# Antibody Fv variants against a Pedobacter rhodanese-related sulfurtransferase

The target was a rhodanese-related sulfurtransferase from Pedobacter, or possibly one domain of it.

Target sequence: MEILKWLTDWYKSNCDGDWEHSYGIKINTLDNPGWFVGIDLVDTKKDGKIINIKVDNTDDDWYSIKSEGSVFEGYGDSSKLPLLISKFKEFVESSNVQVLK

Starting Fv: VH: DVQLQESGPSLVKPSQTLSLTCSVTGDVDSVNLVSWIRKFPGNRLEYMGFVVLAGGKYYNPSLKSRISITRDTSKNQYYLDLNSVTTEDTATYYCANDNMDYWGQGTLVTVSA VL: DIVLTQSPATLSVTPGNSVSLSCRASQSVRMKLHWYQQKSHESPRLLIKYANQLQSGIPSRFSGSGSGTDFTLSINSVETEDFGMYFCQQSNEQPLTFGGGTKLEIK

Predicted structure:
Amino acid sequence: MEILKWLTDWYKSNCDGDWEHSYGIKINTLDNPGWFVGIDLVDTKKDGKIINIKVDNTDDDWYSIKSEGSVFEGYGDSSKLPLLISKFKEFVESSNVQVLK
Amino acid sequence: DVQLQESGPSLVKPSQTLSLTCSVTGDVDSVNLVSWIRKFPGNRLEYMGFVVLAGGKYYNPSLKSRISITRDTSKNQYYLDLNSVTTEDTATYYCANDNMDYWGQGTLVTVSA
Amino acid sequence: DIVLTQSPATLSVTPGNSVSLSCRASQSVRMKLHWYQQKSHESPRLLIKYANQLQSGIPSRFSGSGSGTDFTLSINSVETEDFGMYFCQQSNEQPLTFGGGTKLEIK
């Protein structure tokens, strides 16, 4: 609930008449099953920012986060959608840190 | 720099399973996801699916009943299995990294009796 | 599936002249349109991501433009090494799809 409101506010803050017609947010399911979250970074404050996190505990407990600058991509098991969005929030709010792995 | 290389049989009989391996070398830690793509005679490209190193999988719905994409994290290897092949599966098969900016050299697989 | 239609199917050009290759999508792919070059016996080579982002190591004579459904790859002053196949690819929706290609050949 609260994380969805945060995501909504972030999305709205990036809508400037141009960005939302070229970029945006995508949430899909995976064939495991699982979740994909793709969030465009181009022309946002995180444009060009790097992150790479991989967590593989079990077939029912895994996720990964990656950006090489243009898009934040999160993947996770069927329970991970809130976590993936929360990791995006952490990424956005961590303005002075780049993590390369 | 990362290098990808496909390997496997070049000839498969109809109704059998096509099995290919993608081996990743060089900057292997930069690869979180491997995609499989095939190119048919006549230059038509088809995206087949991906596997994420952490576990995620996606399969093109056109192949979903026949395809399996897996990985072995200890070997930096990614695998494609395509069941019940026909001559229509004759193609050059490629693996590619996350951004599809590094591709293997491709391997031609012919399905013929 | 999103269909990408490339035109022309074949484009003959004298080296030194400029060309434009078209890619049209069956529905909006926003900016999620990418361009590849493939020469005989080689793997596809990524030229441009997100409609207009030129990739590292790609000559500046290549450029991309467009959004939504209509996209263009431009090559200024074509060189002999530019001849080959060119494909567009969309990443707006799964499954990812490719155009049918444009063959660029010497006139």
């Amino acid at each position: 609930m609260e994380i969805l409101k945060w995501l909504t506010d972030w999305y709205k803050s990036n809508c400037d008449g141009d960005w939302e017609h070229s970029y945006g947010i995508k949430i899909n399911t995976l064939d495991n099953p699982g979740w994909f979250v793709g969030i465009d970074l181009v022309d946002t404050k995180k444009d060009g920012k790097i992150i790479n996190i991989k967590v593989d505990n079990t077939d029912d407990d895994w996720y990964s986060i990656k950006s090489e600058g243009s898009v934040f991509e999160g993947y996770g098991d069927s329970s991970k959608l809130p976590l993936l969005i929360s990791k995006f929030k952490e990424f956005v709010e961590s303005s002075n840190v780049q993590v390369l792995k | 720099d990362v290098q990808l290389q496909e390997s496997g049989p070049s000839l498969v009989k109809p109704s059998q399973t096509l099995s290919l391996t993608c081996s990743v070398t060089g900057d292997v830690d930069s690869v979180n996801l491997v995609s499989w793509i095939r190119k048919f005679p006549g230059n038509r490209l088809e995206y087949m699916g991906f596997v994420v190193l952490a576990g995620g999988k996606y399969y093109n719905p056109s192949l979903k009943s026949r395809i399996s994409i897996t990985r072995d994290t200890s070997k930096n290897q990614y695998y494609l299995d395509l069941n019940s092949v026909t001559t229509e599966d004759t193609a050059t098969y490629y693996c590619a990294n996350d951004n599809m900016d590094y591709w293997g050299q491709g391997t031609l697989v012919t399905v013929s009796a | 599936d999103i269909v990408l239609t490339q035109s022309p199917a074949t484009l003959s050009v004298t080296p030194g002249n400029s060309v434009s290759l078209s890619c049209r999508a069956s529905q909006s792919v926003r900016m999620k349109l990418h361009w590849y070059q493939q020469k005989s016996h080689e793997s596809p080579r990524l030229l441009i991501k997100y409609a207009n982002q030129l990739q590292s190591g790609i000559p500046s004579r290549f450029s991309g433009s467009g959004s939504g459904t209509d996209f263009t790859l431009s090559i200024n002053s074509v060189e002999t090494e530019d001849f080959g196949m060119y494909f567009c690819q969309q990443s707006n929706e799964q499954p990812l799809t490719f155009g049918g290609g444009t063959k660029l050949e010497i006139k």

All structures and binding outcomes were computed, and none was measured.

## CDR-H2 and CDR-L1

The first mutant combined H:valine 52 to isoleucine with H:alanine 54 to lysine (H: and L: mark the binder's heavy and light chains, each numbered sequentially; unprefixed residues are the target's). H:Val52 lay against Tyr75, while H:Ala54 only grazed Val55, Asp56, Trp62, Tyr63 and Ser64. On this prediction, the pair would make binding no different, so the starting design remained the baseline. H:Ile52 additionally reached Trp62, and H:Lys54 hydrogen-bonded to Asp56 and Asn57. Lost contacts at Asn52, Lys66 and Leu30 may have offset these gains.

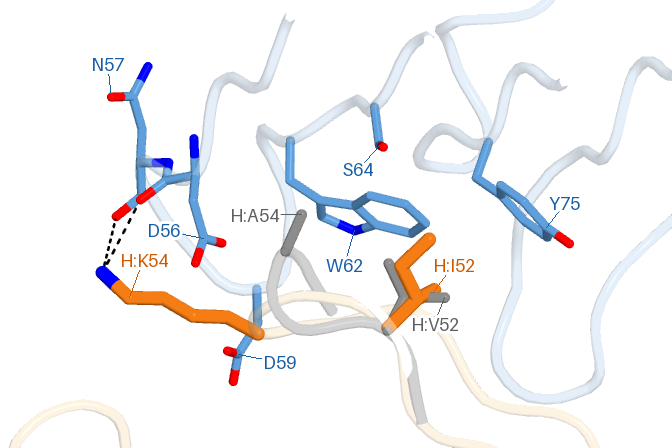
H:valine 52 to isoleucine and H:alanine 54 to lysine near Asp56, Trp62 and Tyr75, with old side chains in gray (overlaid on the new pose), new ones in orange and target residues in blue. Only one of the repeated predictions is pictured each time, with dashes for its possible hydrogen bonds; a bond that most other predictions lack is treated as absent in the text.

Next, H:tyrosine 58 to tryptophan was paired with L:arginine 30 to asparagine. H:Tyr58 scarcely met Asp31, whereas L:Arg30 rested on Ser22 and hydrogen-bonded to the Tyr23 backbone. The change seemed to do nothing for predicted binding. H:Trp58 stayed peripheral, and L:Asn30 bonded to the Ser22 backbone instead, apparently trading one polar contact for an equivalent.

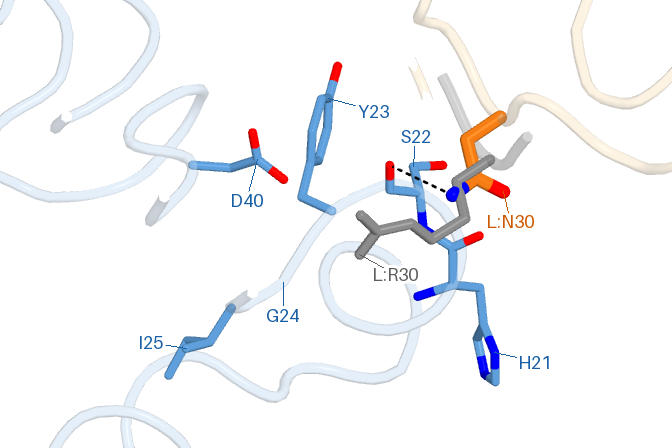
L:arginine 30 to asparagine beside Ser22 and Tyr23.

H:alanine 54 to proline was then tested with L:arginine 30 to leucine, replacing the loosely seated alanine and the arginine on Ser22 and Tyr23. In terms of predicted binding, these mutations made the binder superior to the baseline, and both were carried forward. H:Pro54 settled against Val55, Asp56, Trp62, Tyr63 and Ser64, while L:Leu30 covered Ser22 and Tyr23. Both plausibly buried nonpolar surface beside aromatic rings, and proline may have stiffened its loop, but their contributions could not be separated.

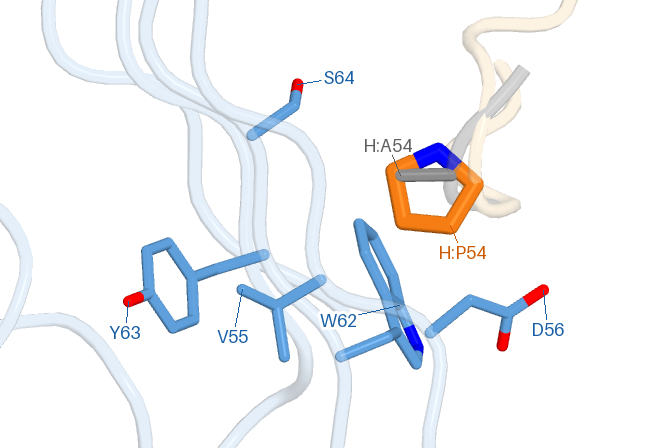
H:alanine 54 to proline among Val55, Asp56, Trp62, Tyr63 and Ser64.

## CDR-H3 and the light-chain loops

H:aspartate 98 to tyrosine was combined with L:leucine 30 to valine. The aspartate formed a salt bridge with Lys66, and the leucine spanned Ser22 and Tyr23. Were the binder to take on both, the expected result would be a large loss of binding. H:Tyr98 lay against Lys66 and hydrogen-bonded to Glu73, but the salt bridge was gone, and the shorter L:Val30 missed Tyr23. Backbone hydrogen bonds from H:Ser30 to Lys66 and from L:Met31 to Ser22 also disappeared, so either mutation could have been responsible.

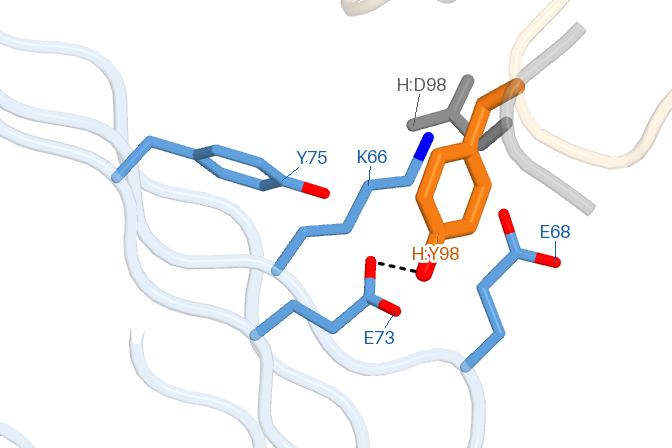
H:aspartate 98 to tyrosine near Lys66 and Glu73.

The single mutation L:lysine 32 to histidine altered a residue that formed a salt bridge with Asp40. This variant was predicted to leave the binder better able to bind the target, and it became the baseline. L:His32 hydrogen-bonded to Asp40 and rested against it, while L:Tyr50 gained contact with Val71. A compact, rigid ring perhaps suited this spot better than a flexible charged chain, since exposed salt bridges often contribute little.

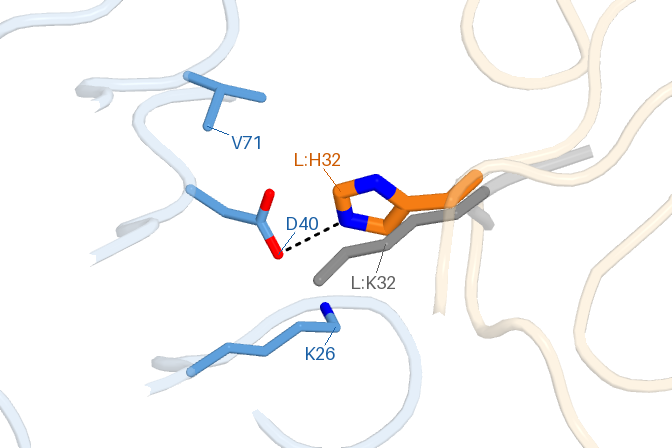
L:lysine 32 to histidine near Lys26, Asp40 and Val71.

L:leucine 30 to phenylalanine was next joined by L:tyrosine 50 to lysine. The leucine covered Ser22 and Tyr23, and the tyrosine lay over Ser70 and Val71. On this prediction, the pair would make binding much weaker. L:Phe30 shifted from Tyr23 toward His21, while L:Lys50 left its patch for a salt bridge with Asp40, and L:Gln53 lost its hydrogen bond to Ser70. The new charge pair apparently could not repay the lost contacts.

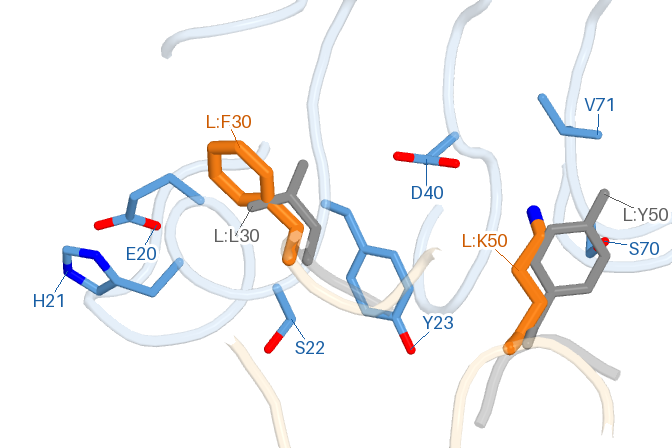
L:leucine 30 to phenylalanine and L:tyrosine 50 to lysine, with His21, Ser22, Tyr23, Asp40, Ser70 and Val71.

L:asparagine 92 to tyrosine replaced a residue that lay against Lys26 and hydrogen-bonded to it. The change seemed to leave modelled binding unaffected. L:Tyr92 hardly reached Lys26, suggesting that the original contact had been worth little.

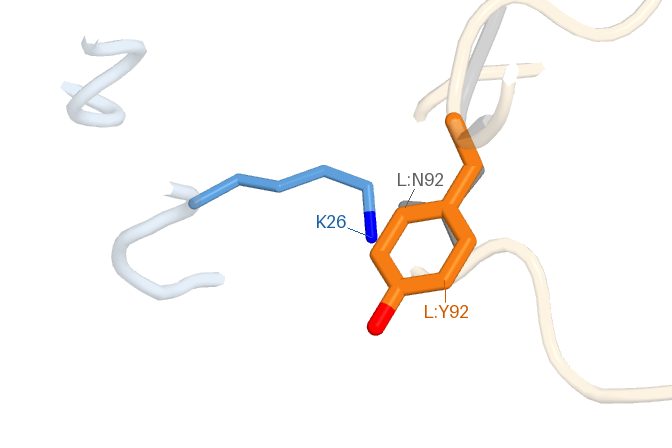
L:asparagine 92 to tyrosine beside Lys26.

## CDR-H1 and its neighbours

H:serine 30 to glutamate was made together with H:leucine 53 to isoleucine. The serine's backbone hydrogen-bonded to Lys66, while the leucine only brushed Lys54 and Ser64. In terms of predicted binding, the mutant was on par with the baseline. H:Glu30 kept the backbone bond, which needs no particular side chain, but brought its negative charge near Glu68. H:Ile53 remained marginal.

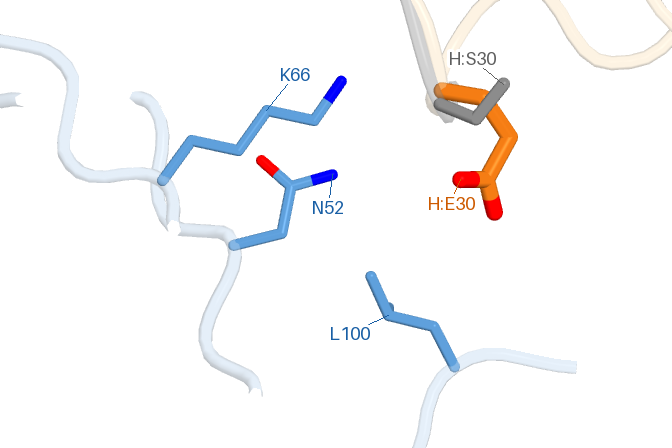
H:serine 30 to glutamate near Asn52 and Lys66.

H:leucine 53 to isoleucine was also examined alone, at the same slight contact with Lys54 and Ser64. Were the binder to adopt it, no change in binding would be expected. As in the double mutant, H:Val31 and H:Asn32 gained hydrogen bonds to Lys54 and Ser64 respectively, and H:Pro54 exchanged Tyr63 for Lys54. These shifts therefore did not require the glutamate, and they appeared to balance out.

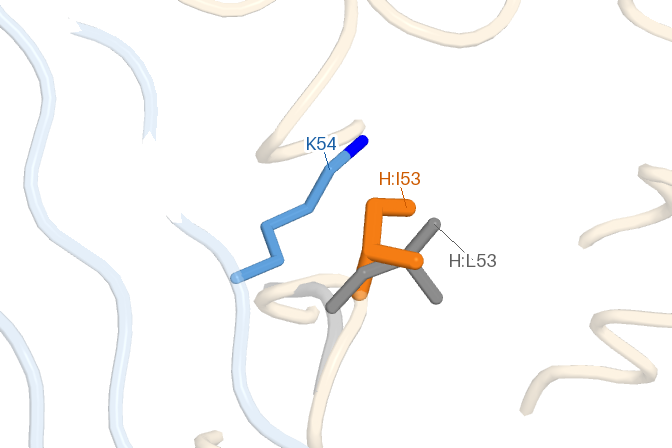
H:leucine 53 to isoleucine beside Lys54.

H:asparagine 32 to aspartate concerned a residue that hydrogen-bonded to Asn52 and Lys54 and lay against Lys54 and Lys66. The variant was predicted to be better able to bind the target and was adopted as the baseline. H:Asp32 retained the bond to Asn52 and formed salt bridges with both lysines. Adding a negative charge between them with almost no change of shape probably explained the gain, even though H:Asp98 now sat near the like-charged Glu68.

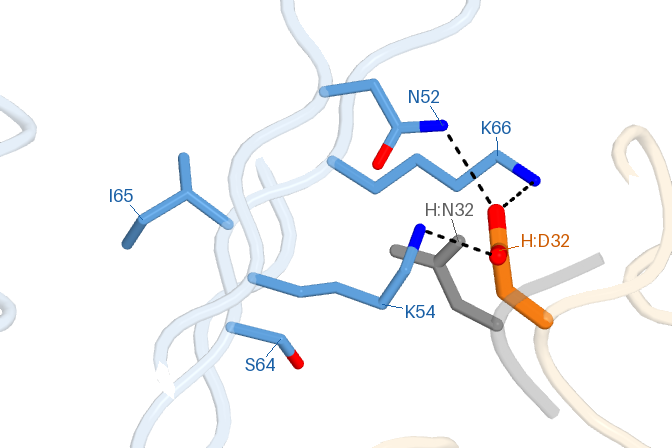
H:asparagine 32 to aspartate among Asn52, Lys54 and Lys66.

## The surfaces around Lys26, Ser22 and Tyr75

H:tyrosine 58 to phenylalanine was paired with L:asparagine 92 to aspartate. In this baseline, the old residues made only glancing contact with Asp31 and Lys26, respectively. On this prediction, the mutations would make binding no different. H:Phe58 stayed at the margin, and L:Asp92 formed a salt bridge with Lys26, perhaps too exposed to water to matter.

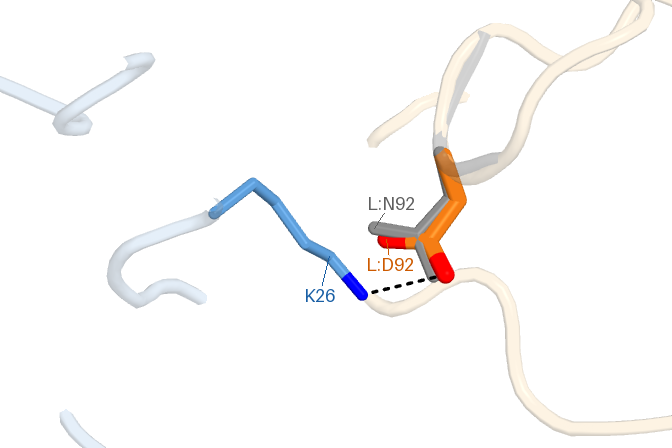
L:asparagine 92 to aspartate beside Lys26.

L:leucine 30 to phenylalanine was then tested alone, again replacing the leucine on Ser22 and Tyr23. The change seemed neither to help nor to hurt predicted binding. L:Phe30 kept both contacts and added His21. Its tolerance here, although on a later baseline, pointed to L:Lys50 as the likelier cause of the earlier double mutant's decline.

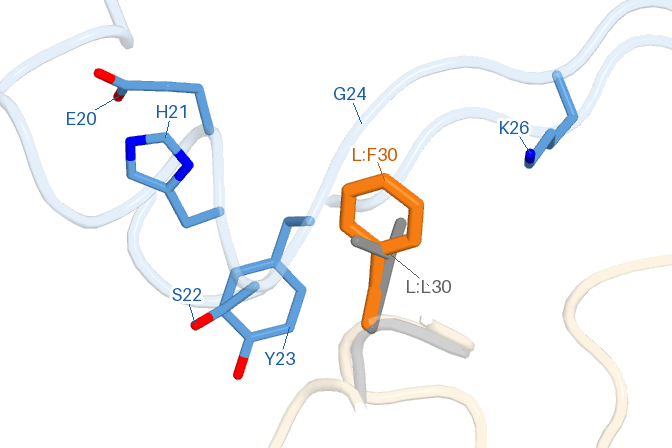
L:leucine 30 to phenylalanine near His21, Ser22 and Tyr23.

H:phenylalanine 50 to serine and H:valine 52 to leucine altered residues that both leaned on Tyr75. In terms of predicted binding, the pair made the binder inferior to the baseline. H:Leu52 still met Tyr75, but H:Ser50 had no stable partner, and the backbone hydrogen bonds from H:Ser30 to Lys66 and from H:Leu53 to Ser64 were lost. Removing the aromatic ring was a plausible cause, although neither mutation was isolated.

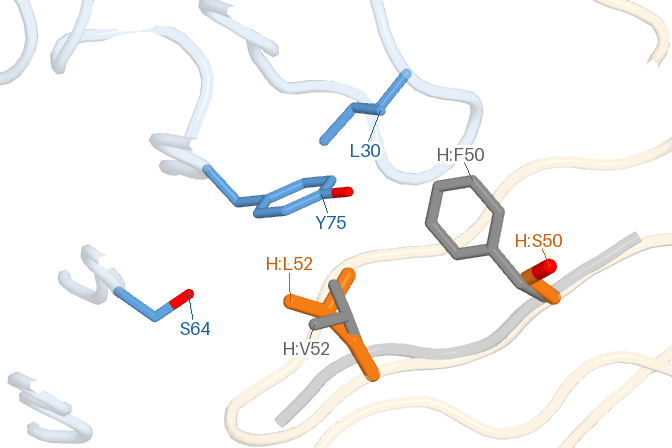
H:phenylalanine 50 to serine and H:valine 52 to leucine near Leu30, Ser64 and Tyr75.

H:glycine 56 to methionine added a side chain where the binder passed close to Leu30, Asn32 and Trp62 with little contact. Were the binder to take it on, the computed result would be a severe loss of binding. H:Met56 reached Trp62 and Tyr75, but H:Val52 lost Tyr75, and the same backbone bonds to Lys66 and Ser64 broke. Glycine probably permitted a close approach, or a loop shape, that methionine could not.

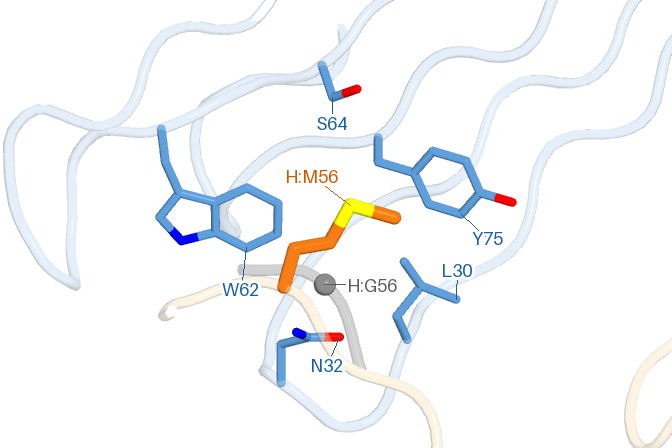
H:glycine 56 to methionine among Leu30, Asn32, Trp62 and Tyr75.

L:asparagine 92 to glycine removed a side chain that only skimmed Lys26. The variant was predicted to be just as able to bind the target. L:Ser91 gained a backbone hydrogen bond to Lys26, while H:Ser30 lost its bond to Lys66. With tyrosine, aspartate and glycine all tolerated, this position appeared to contribute little.

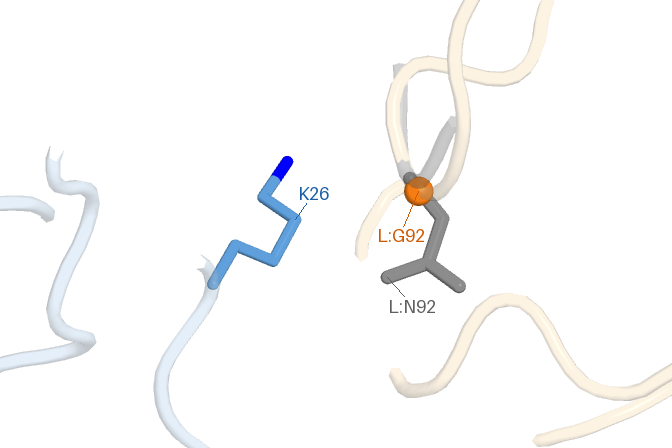
L:asparagine 92 to glycine beside Lys26.

H:leucine 53 to glycine affected a residue whose backbone hydrogen-bonded to Ser64 in this baseline. On this prediction, the mutation would make binding weaker. That bond disappeared and H:Pro54 lost Tyr63, despite new contacts elsewhere with Lys54, Tyr75 and Leu30. Because isoleucine had been tolerated, a bulky side chain may have served mainly to hold the loop in shape.

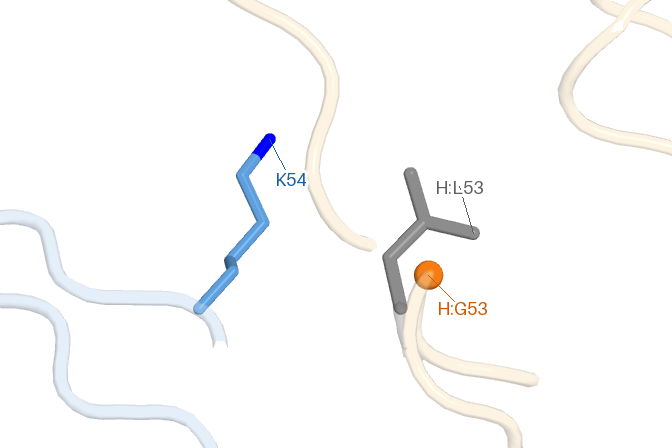
H:leucine 53 to glycine beside Lys54.

L:methionine 31 to alanine shortened a residue that lay against Ser22 and Tyr23 and shared a backbone hydrogen bond with Ser22. The change seemed to do nothing to modelled binding, and the baseline stood. L:Ala31 preserved these contacts, suggesting that the long side chain was dispensable. Elsewhere, L:Ser67 gained hydrogen bonds to His21 and Ser22, while H:Lys64 lost its salt bridge with Asp31.

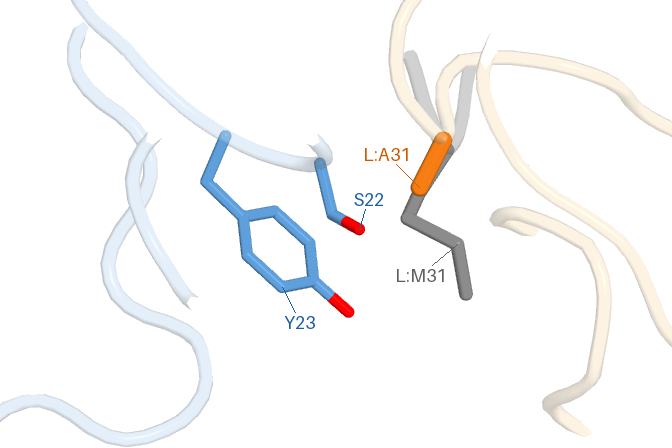
L:methionine 31 to alanine beside Ser22 and Tyr23.

## The interface as a whole

The best design carried H:alanine 54 to proline, L:arginine 30 to leucine, L:lysine 32 to histidine and H:asparagine 32 to aspartate. It was predicted to bind far better than the starting Fv, with a confidently modelled interface.

Final Fv: VH: DVQLQESGPSLVKPSQTLSLTCSVTGDVDSVDLVSWIRKFPGNRLEYMGFVVLPGGKYYNPSLKSRISITRDTSKNQYYLDLNSVTTEDTATYYCANDNMDYWGQGTLVTVSA VL: DIVLTQSPATLSVTPGNSVSLSCRASQSVLMHLHWYQQKSHESPRLLIKYANQLQSGIPSRFSGSGSGTDFTLSINSVETEDFGMYFCQQSNEQPLTFGGGTKLEIK

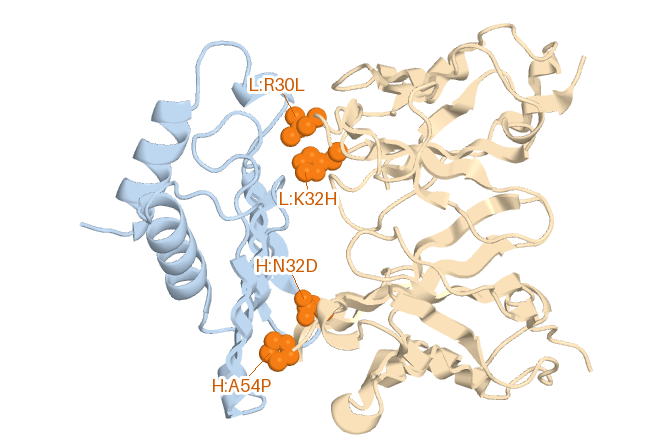
The final complex, with the target in pale blue, the binder in pale orange and the mutated side chains as orange spheres.

The predictions favored negative charge facing Lys54 and Lys66, supplied by H:Asp32 and, at Lys66, probably by H:Asp98. They also favored a compact hydrogen-bonding ring, L:His32, at Asp40. Close packing came from H:Pro54 at Trp62 and Tyr63, H:Phe50 and H:Val52 at Tyr75, L:Tyr50 at Ser70 and Val71, and leucine or phenylalanine at L:30 over Ser22 and Tyr23. CDR-H2, whose backbone bonded to Asp31, Asn32 and Ser64, fared best with glycine at H:56 and a bulky aliphatic residue at H:53.

H:30, H:58, L:31 and L:92 accepted substitutions without predicted benefit. The models argued against adding bulk at H:56 or removing it at H:53 and, less certainly because the mutations were paired, against giving up the H:Asp98 charge or the aromatic rings at H:50 and L:50.